Scientist: The target is the ASCH domain-containing protein from Methanocella paludicola, with this sequence: MLRAIGMVDESVEKMWKDYLKSAGVSSATYTAWQFGRTPEVADELAALVIEGRKRATTGLAFEYELEGEPLPKKGDLSIVLGGDGRARCIIRTTSVRIMPFGDVPEEFAWKEGEDDRSLRSWREVHERVFTLDCESIGRKFGPDMQVVCEEFEVVFQ

The starting minibinder is: RGDFEVEIREVEIDGDPYVVATIVPGRREHIVPMPADDSDLLRQAIEIAERYDDPQRLLAALERLAQ

Colleague: All structures and binding effects discussed here come from computation, not experimental measurement.

Scientist: What does p.Ile31Val do in the binder's third strand?

Colleague: It ranks about level with the starting design, which remains the reference. Both residues form a backbone hydrogen bond with target Tyr30 and rest against it. The shorter valine gives up contact with target Thr31 and Ala32, apparently at little cost.

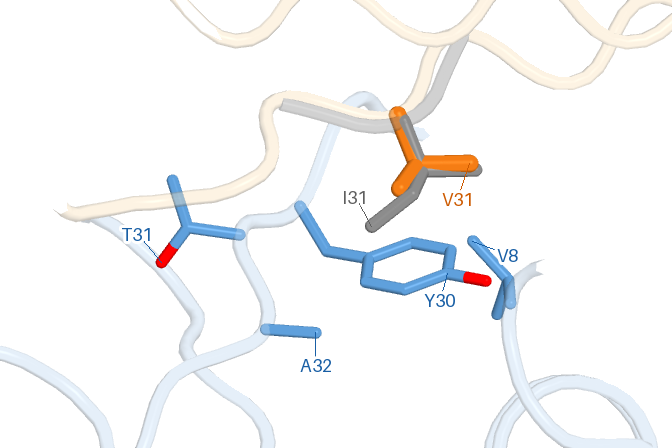
The p.Ile31Val site with target Tyr30, Thr31 and Ala32, showing the old side chain in gray, the new one in orange and target residues in blue. Only one of the repeated predictions is pictured each time, with dashes for its possible hydrogen bonds; only those that persist from model to model count as bonds in the text.

Scientist: And p.Leu59Arg, in the second helix?

Colleague: That is predicted to weaken binding. Leucine only grazes target Thr29 and Pro70. Arginine settles against Thr29 but leaves Pro70, and binder Pro55 loses target Gly68. A long, charged side chain may suit this uncharged patch poorly.

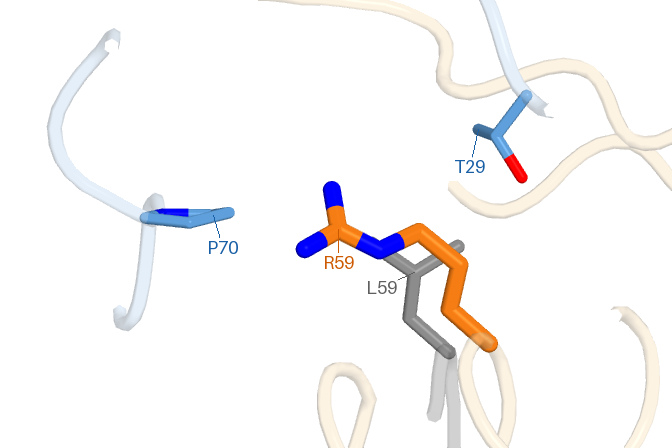
Close-up of p.Leu59Arg with target Thr29 and Pro70.

Scientist: How does p.Ile13Asn fare in the first strand?

Colleague: It ranks lower. Isoleucine lies against Glu13 and Lys17 of a target helix, with a backbone hydrogen bond to Lys17, whereas asparagine makes no lasting contact. Binder Asp14 and Asp16 lose interactions with Lys17 too. Charged side chains have nonpolar stems, which isoleucine probably covers better than a small amide can.

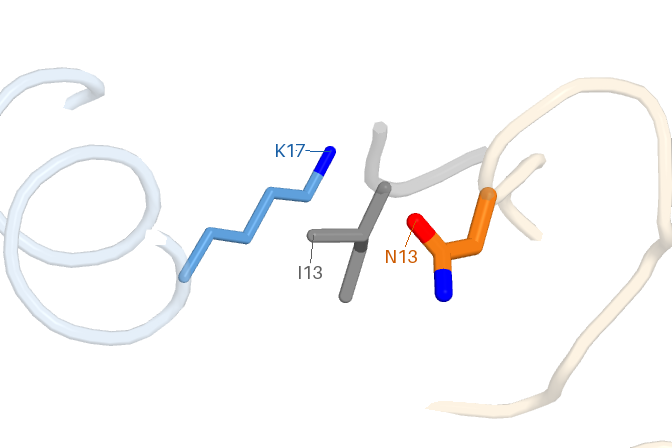
The p.Ile13Asn site and target Lys17, with the old binder laid onto the new pose.

Scientist: What about p.Glu29Ile, in the third strand?

Colleague: Predicted binding is essentially unchanged. The salt bridge to target Arg3 gives way to nonpolar contact with target Val8 and Ala32, while the backbone hydrogen bond with Ala32 survives. Either the exchange is even or the side chain matters little.

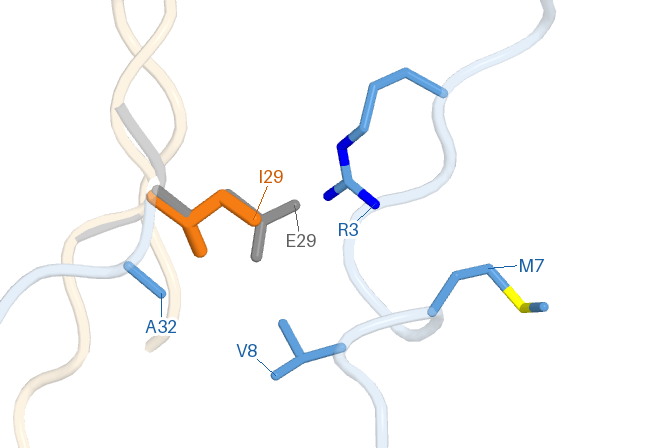
Close-up of p.Glu29Ile with target Arg3, Val8 and Ala32.

Scientist: Back in the second helix, what happens with p.Leu59Ile?

Colleague: The ranking holds steady. Isoleucine brushes target Thr29 and Pro70 just as leucine does. Similar size and nonpolar character seem sufficient here, wherever the side chain branches.

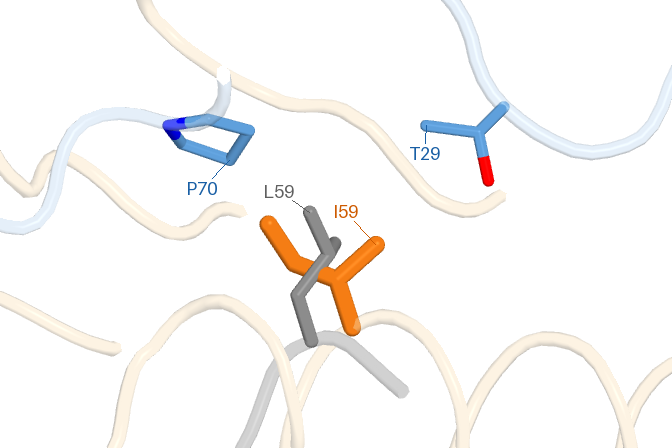
The p.Leu59Ile site beside target Thr29 and Pro70.

Scientist: What comes of p.Gly26Arg, in the loop before the third strand?

Colleague: This design is expected to be a much weaker binder. Glycine's backbone hydrogen-bonds to target Glu69, but with arginine the complex cannot be placed reliably, so there are no trustworthy new contacts to describe. A positive charge near that glutamate looks attractive, yet the loop may be unable to accommodate it.

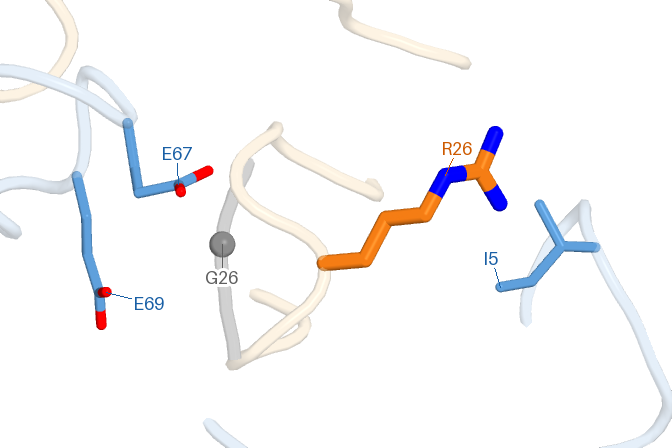
Close-up of p.Gly26Arg with target Ile5, Glu67 and Glu69.

Scientist: And a smaller side chain there, with p.Gly26Ser?

Colleague: That also ranks far lower. The backbone hydrogen bond disappears, and serine hardly reaches target Glu69. Since both large and small replacements are costly, the loop probably needs either the close approach or the unusual backbone angles that glycine allows.

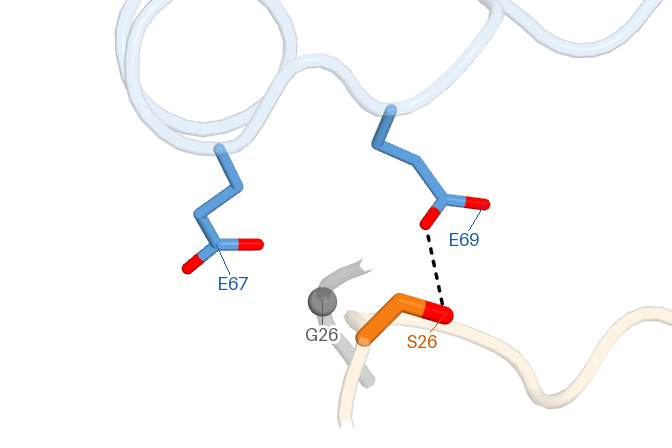
The p.Gly26Ser site near target Glu67 and Glu69.

Scientist: What does an aromatic ring do in p.Glu29Tyr?

Colleague: It leaves the ranking about the same. Tyrosine keeps the backbone bond with target Ala32 and swaps the Arg3 salt bridge for contact with target Met7, Val8 and Ala32. Binder Glu5, Thr22 and Val24 also meet Met7, but Glu5 leaves target Ile5, and binder Ile13 loses target Glu13 and its hydrogen bond to Lys17. With three such different residues tolerated at position 29, backbone pairing looks like its main role.

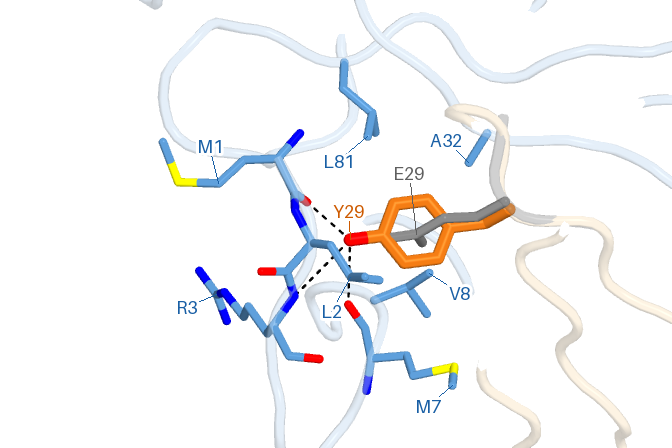
Close-up of p.Glu29Tyr with target Arg3, Met7, Val8 and Ala32.

Scientist: How about the neighboring loop mutation p.Arg28Gln?

Colleague: It is predicted to weaken binding sharply. Arginine lies against target Trp33 and Glu69, makes a backbone hydrogen bond to Glu69 and forms a salt bridge with target Glu150. Glutamine still touches Trp33 and Glu69 but loses both polar interactions, and small gains elsewhere do not compensate. This acidic site likely calls for arginine's reach and positive charge.

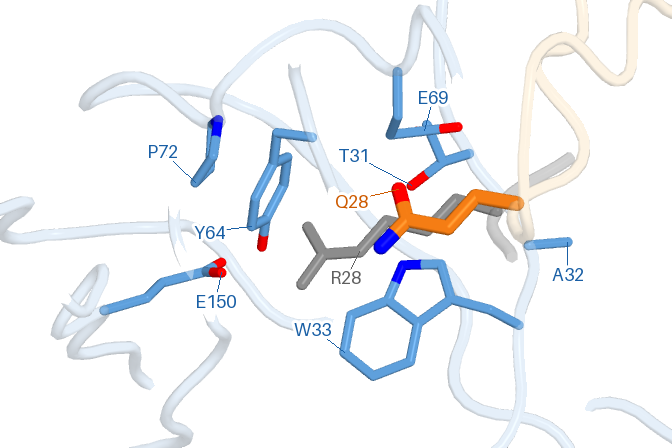
The p.Arg28Gln site with target Trp33, Glu69 and Glu150.

Scientist: What is the effect of p.Pro33Gln, further along the third strand?

Colleague: The design is expected to be a stronger binder, and it becomes the reference. Proline simply rests on target Tyr30. Glutamine nestles against target Glu13, Trp16 and Tyr30, hydrogen-bonding to Tyr30 and to the backbone of Glu13. It also pairs backbone to backbone with target Ala28.

Scientist: Why can't proline do that?

Colleague: It has neither a backbone NH to donate nor a polar side chain. Glutamine plausibly extends the strand pairing while reaching over to the target helix. That seems to outweigh losses elsewhere, including binder Glu63's hydrogen bond to target Thr29.

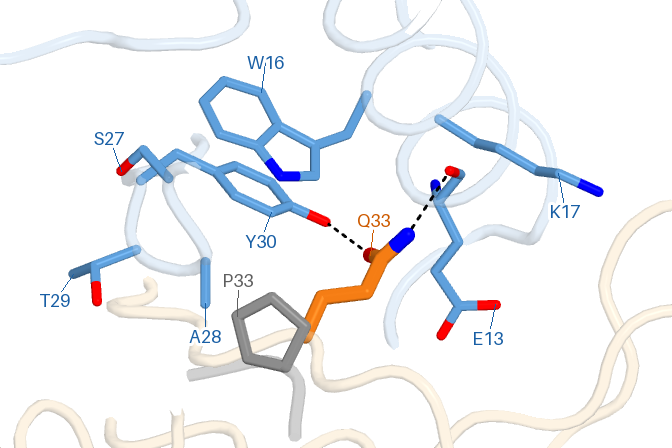
Close-up of p.Pro33Gln with target Glu13, Trp16, Ala28 and Tyr30.

Scientist: With Gln33 in place, what does p.Glu5Pro do in the loop near the N-terminus?

Colleague: It ranks higher and is carried forward into the reference. Both residues touch target Ile5. Elsewhere, binder Arg27 regains a salt bridge with target Asp133 that the starting design has, while binder Gly26 loses its hydrogen bond to target Glu69 and binder Asp16 lies less closely against target Lys17. The contacts give no clear explanation, though proline may stiffen the loop or suit its nonpolar neighbor.

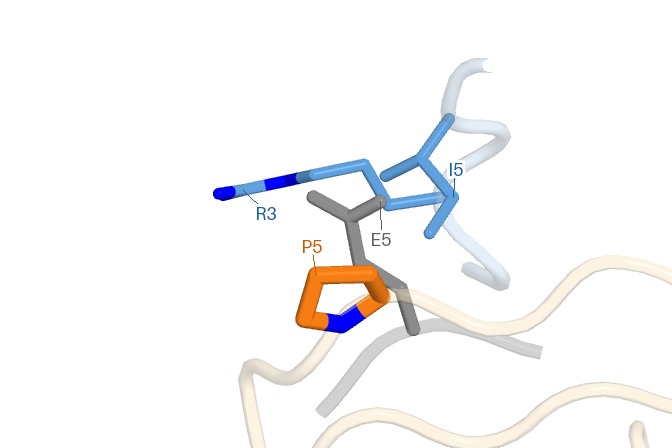
The p.Glu5Pro site beside target Arg3 and Ile5.

Scientist: What about reversing a charge in the first helix, with p.Glu50Arg?

Colleague: Predicted binding stays much as it is. Neither residue makes a persistent contact with the target, which probably explains the indifference to charge.

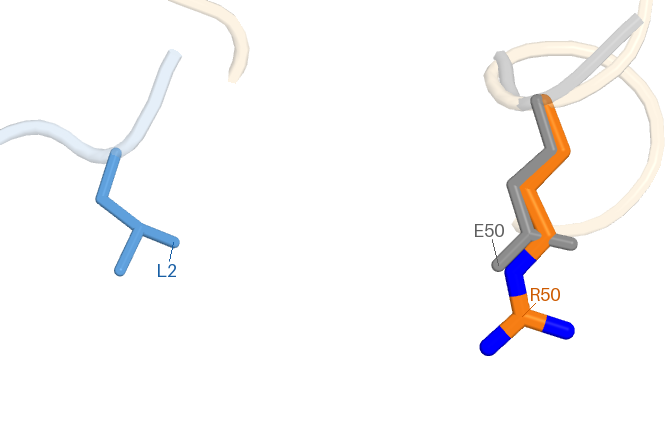
Close-up of p.Glu50Arg with target Leu2.

Scientist: And p.Asp3Ser, in the N-terminal loop?

Colleague: It ranks alongside the reference. Neither aspartate nor serine engages the target consistently. Binder Gly26 recovers its hydrogen bond to target Glu69 without apparent benefit, suggesting that glycine's value lies more in loop shape or fit than in that bond.

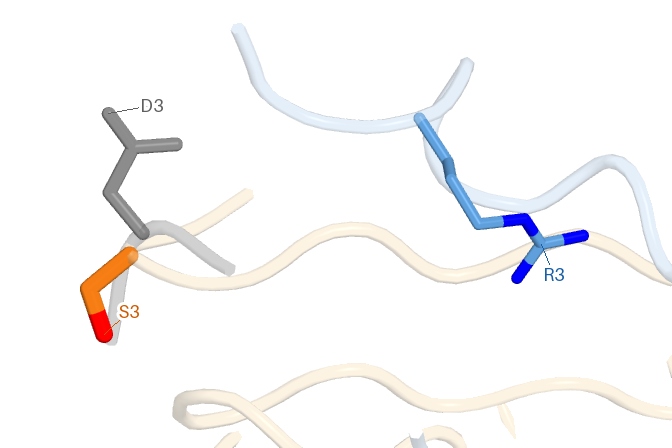
The p.Asp3Ser site with target Arg3.

Scientist: How does p.Asp14Gln do, in the loop after the first strand?

Colleague: There is no appreciable change in rank. Aspartate forms a salt bridge with target Lys14 but sits near the like charge of target Asp18. Glutamine hydrogen-bonds to Asp18 and touches target Lys14 and Lys17, while binder Ile13 loses Lys14. Removing an attraction and a repulsion together may simply balance out.

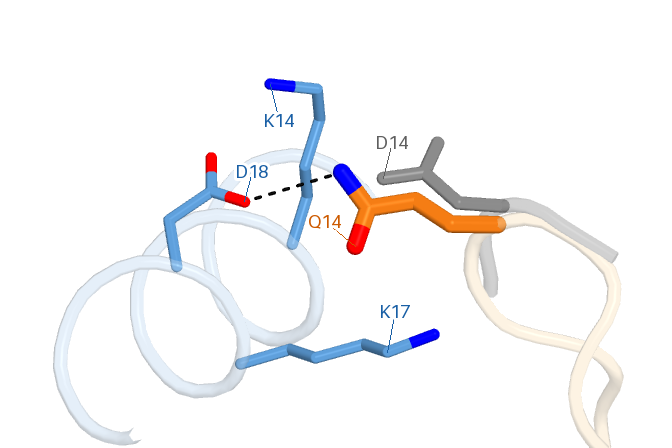
Close-up of p.Asp14Gln with target Lys14, Lys17 and Asp18.

Scientist: What happens with p.Pro25Phe, just before the binder's Gly26?

Colleague: A much weaker binder is expected. Phenylalanine keeps proline's contact with target Glu69 and adds target Pro70. However, binder Arg27 loses its salt bridge to target Asp133, and binder Arg28 exchanges its backbone bond to Glu69 for a salt bridge. Proline's compact, rigid ring probably holds the loop in a shape that positions both arginines.

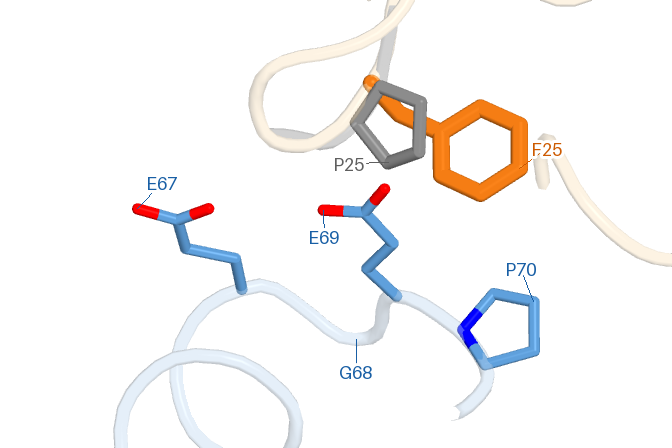
The p.Pro25Phe site with target Glu69 and Pro70.

Scientist: And p.Leu59Ser, in the second helix?

Colleague: The prediction is weaker binding. In the current reference, leucine rests against target Pro70, whereas serine only skims target Thr29. Binder Arg27 also loses its salt bridges to target Glu63 and Asp133. Taken with the arginine and isoleucine rounds, this suggests that position 59 needs a medium-sized nonpolar side chain, perhaps partly to support the binder's own fold.

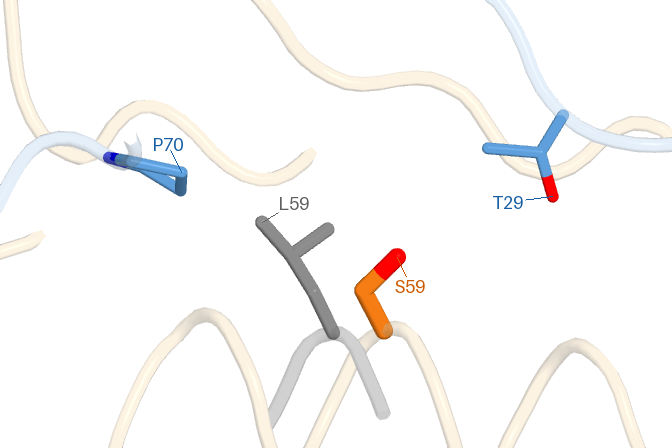
Close-up of p.Leu59Ser with target Thr29 and Pro70.

Scientist: What does p.Ile31Arg do in the third strand?

Colleague: It ranks about the same, so the reference is retained. Arginine keeps the contact and backbone bond with target Tyr30, shifts from target Val8 to Val12, and adds a salt bridge to target Glu13. Binder Thr22 loses Val8 as well. As with valine, the preserved backbone pairing seems to count for more than the side chain.

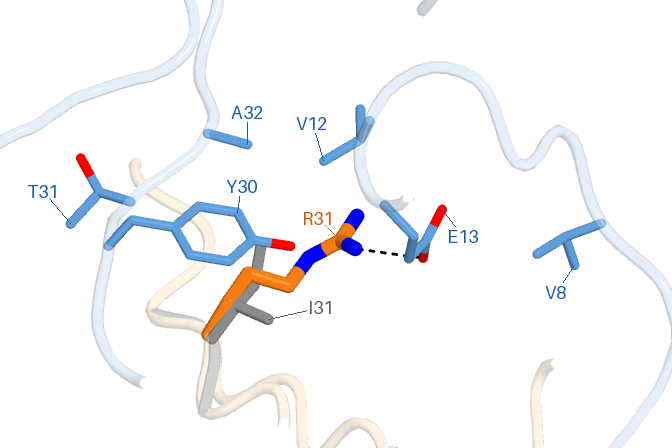
The p.Ile31Arg site with target Val8, Val12, Glu13 and Tyr30.

Scientist: Which design comes out best overall?

Colleague: The one carrying p.Pro33Gln and p.Glu5Pro. It ranks far higher than the starting design, and its interface is predicted with confidence. Its sequence is: RGDFPVEIREVEIDGDPYVVATIVPGRREHIVQMPADDSDLLRQAIEIAERYDDPQRLLAALERLAQ

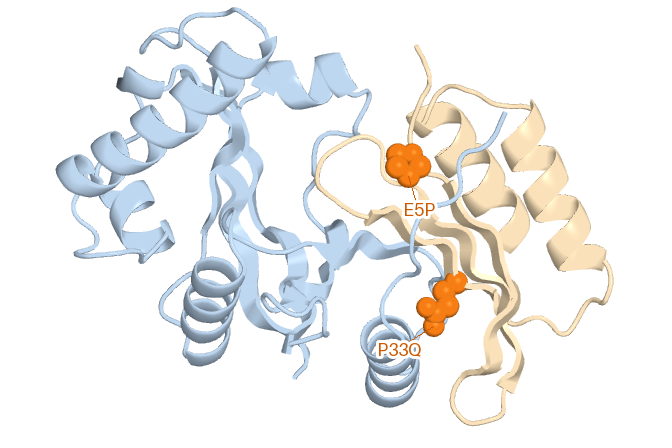
The whole final complex, with the target in pale blue, the binder in pale orange and side chains that differ from the start as orange spheres.

Scientist: So what does this target want from a binder?

Colleague: The predictions favor a strand whose positions 29, 31 and 33 pair with the backbone of target Ala32, Tyr30 and Ala28. Positions 29 and 31 tolerate varied side chains, while 33 does better with glutamine, which also reaches target Glu13 and Trp16.

They also favor keeping the binder loop intact against the target's acidic patch, with rigid Pro25, side-chain-free Gly26 and Arg28 reaching target Glu150. Binder Arg27 pairs with target Glu63 and Asp133, though no round mutates it. Around this core, the preferences are for nonpolar Ile13 against target Lys17, leucine or isoleucine at 59 near target Pro70, and proline at 5 beside target Ile5. The mutations tried at binder positions 3, 14 and 50 make little difference.

The changes to avoid, on these predictions, are bulk at 25, a side chain at 26, loss of the charge at 28, and polar replacements at 13 or 59.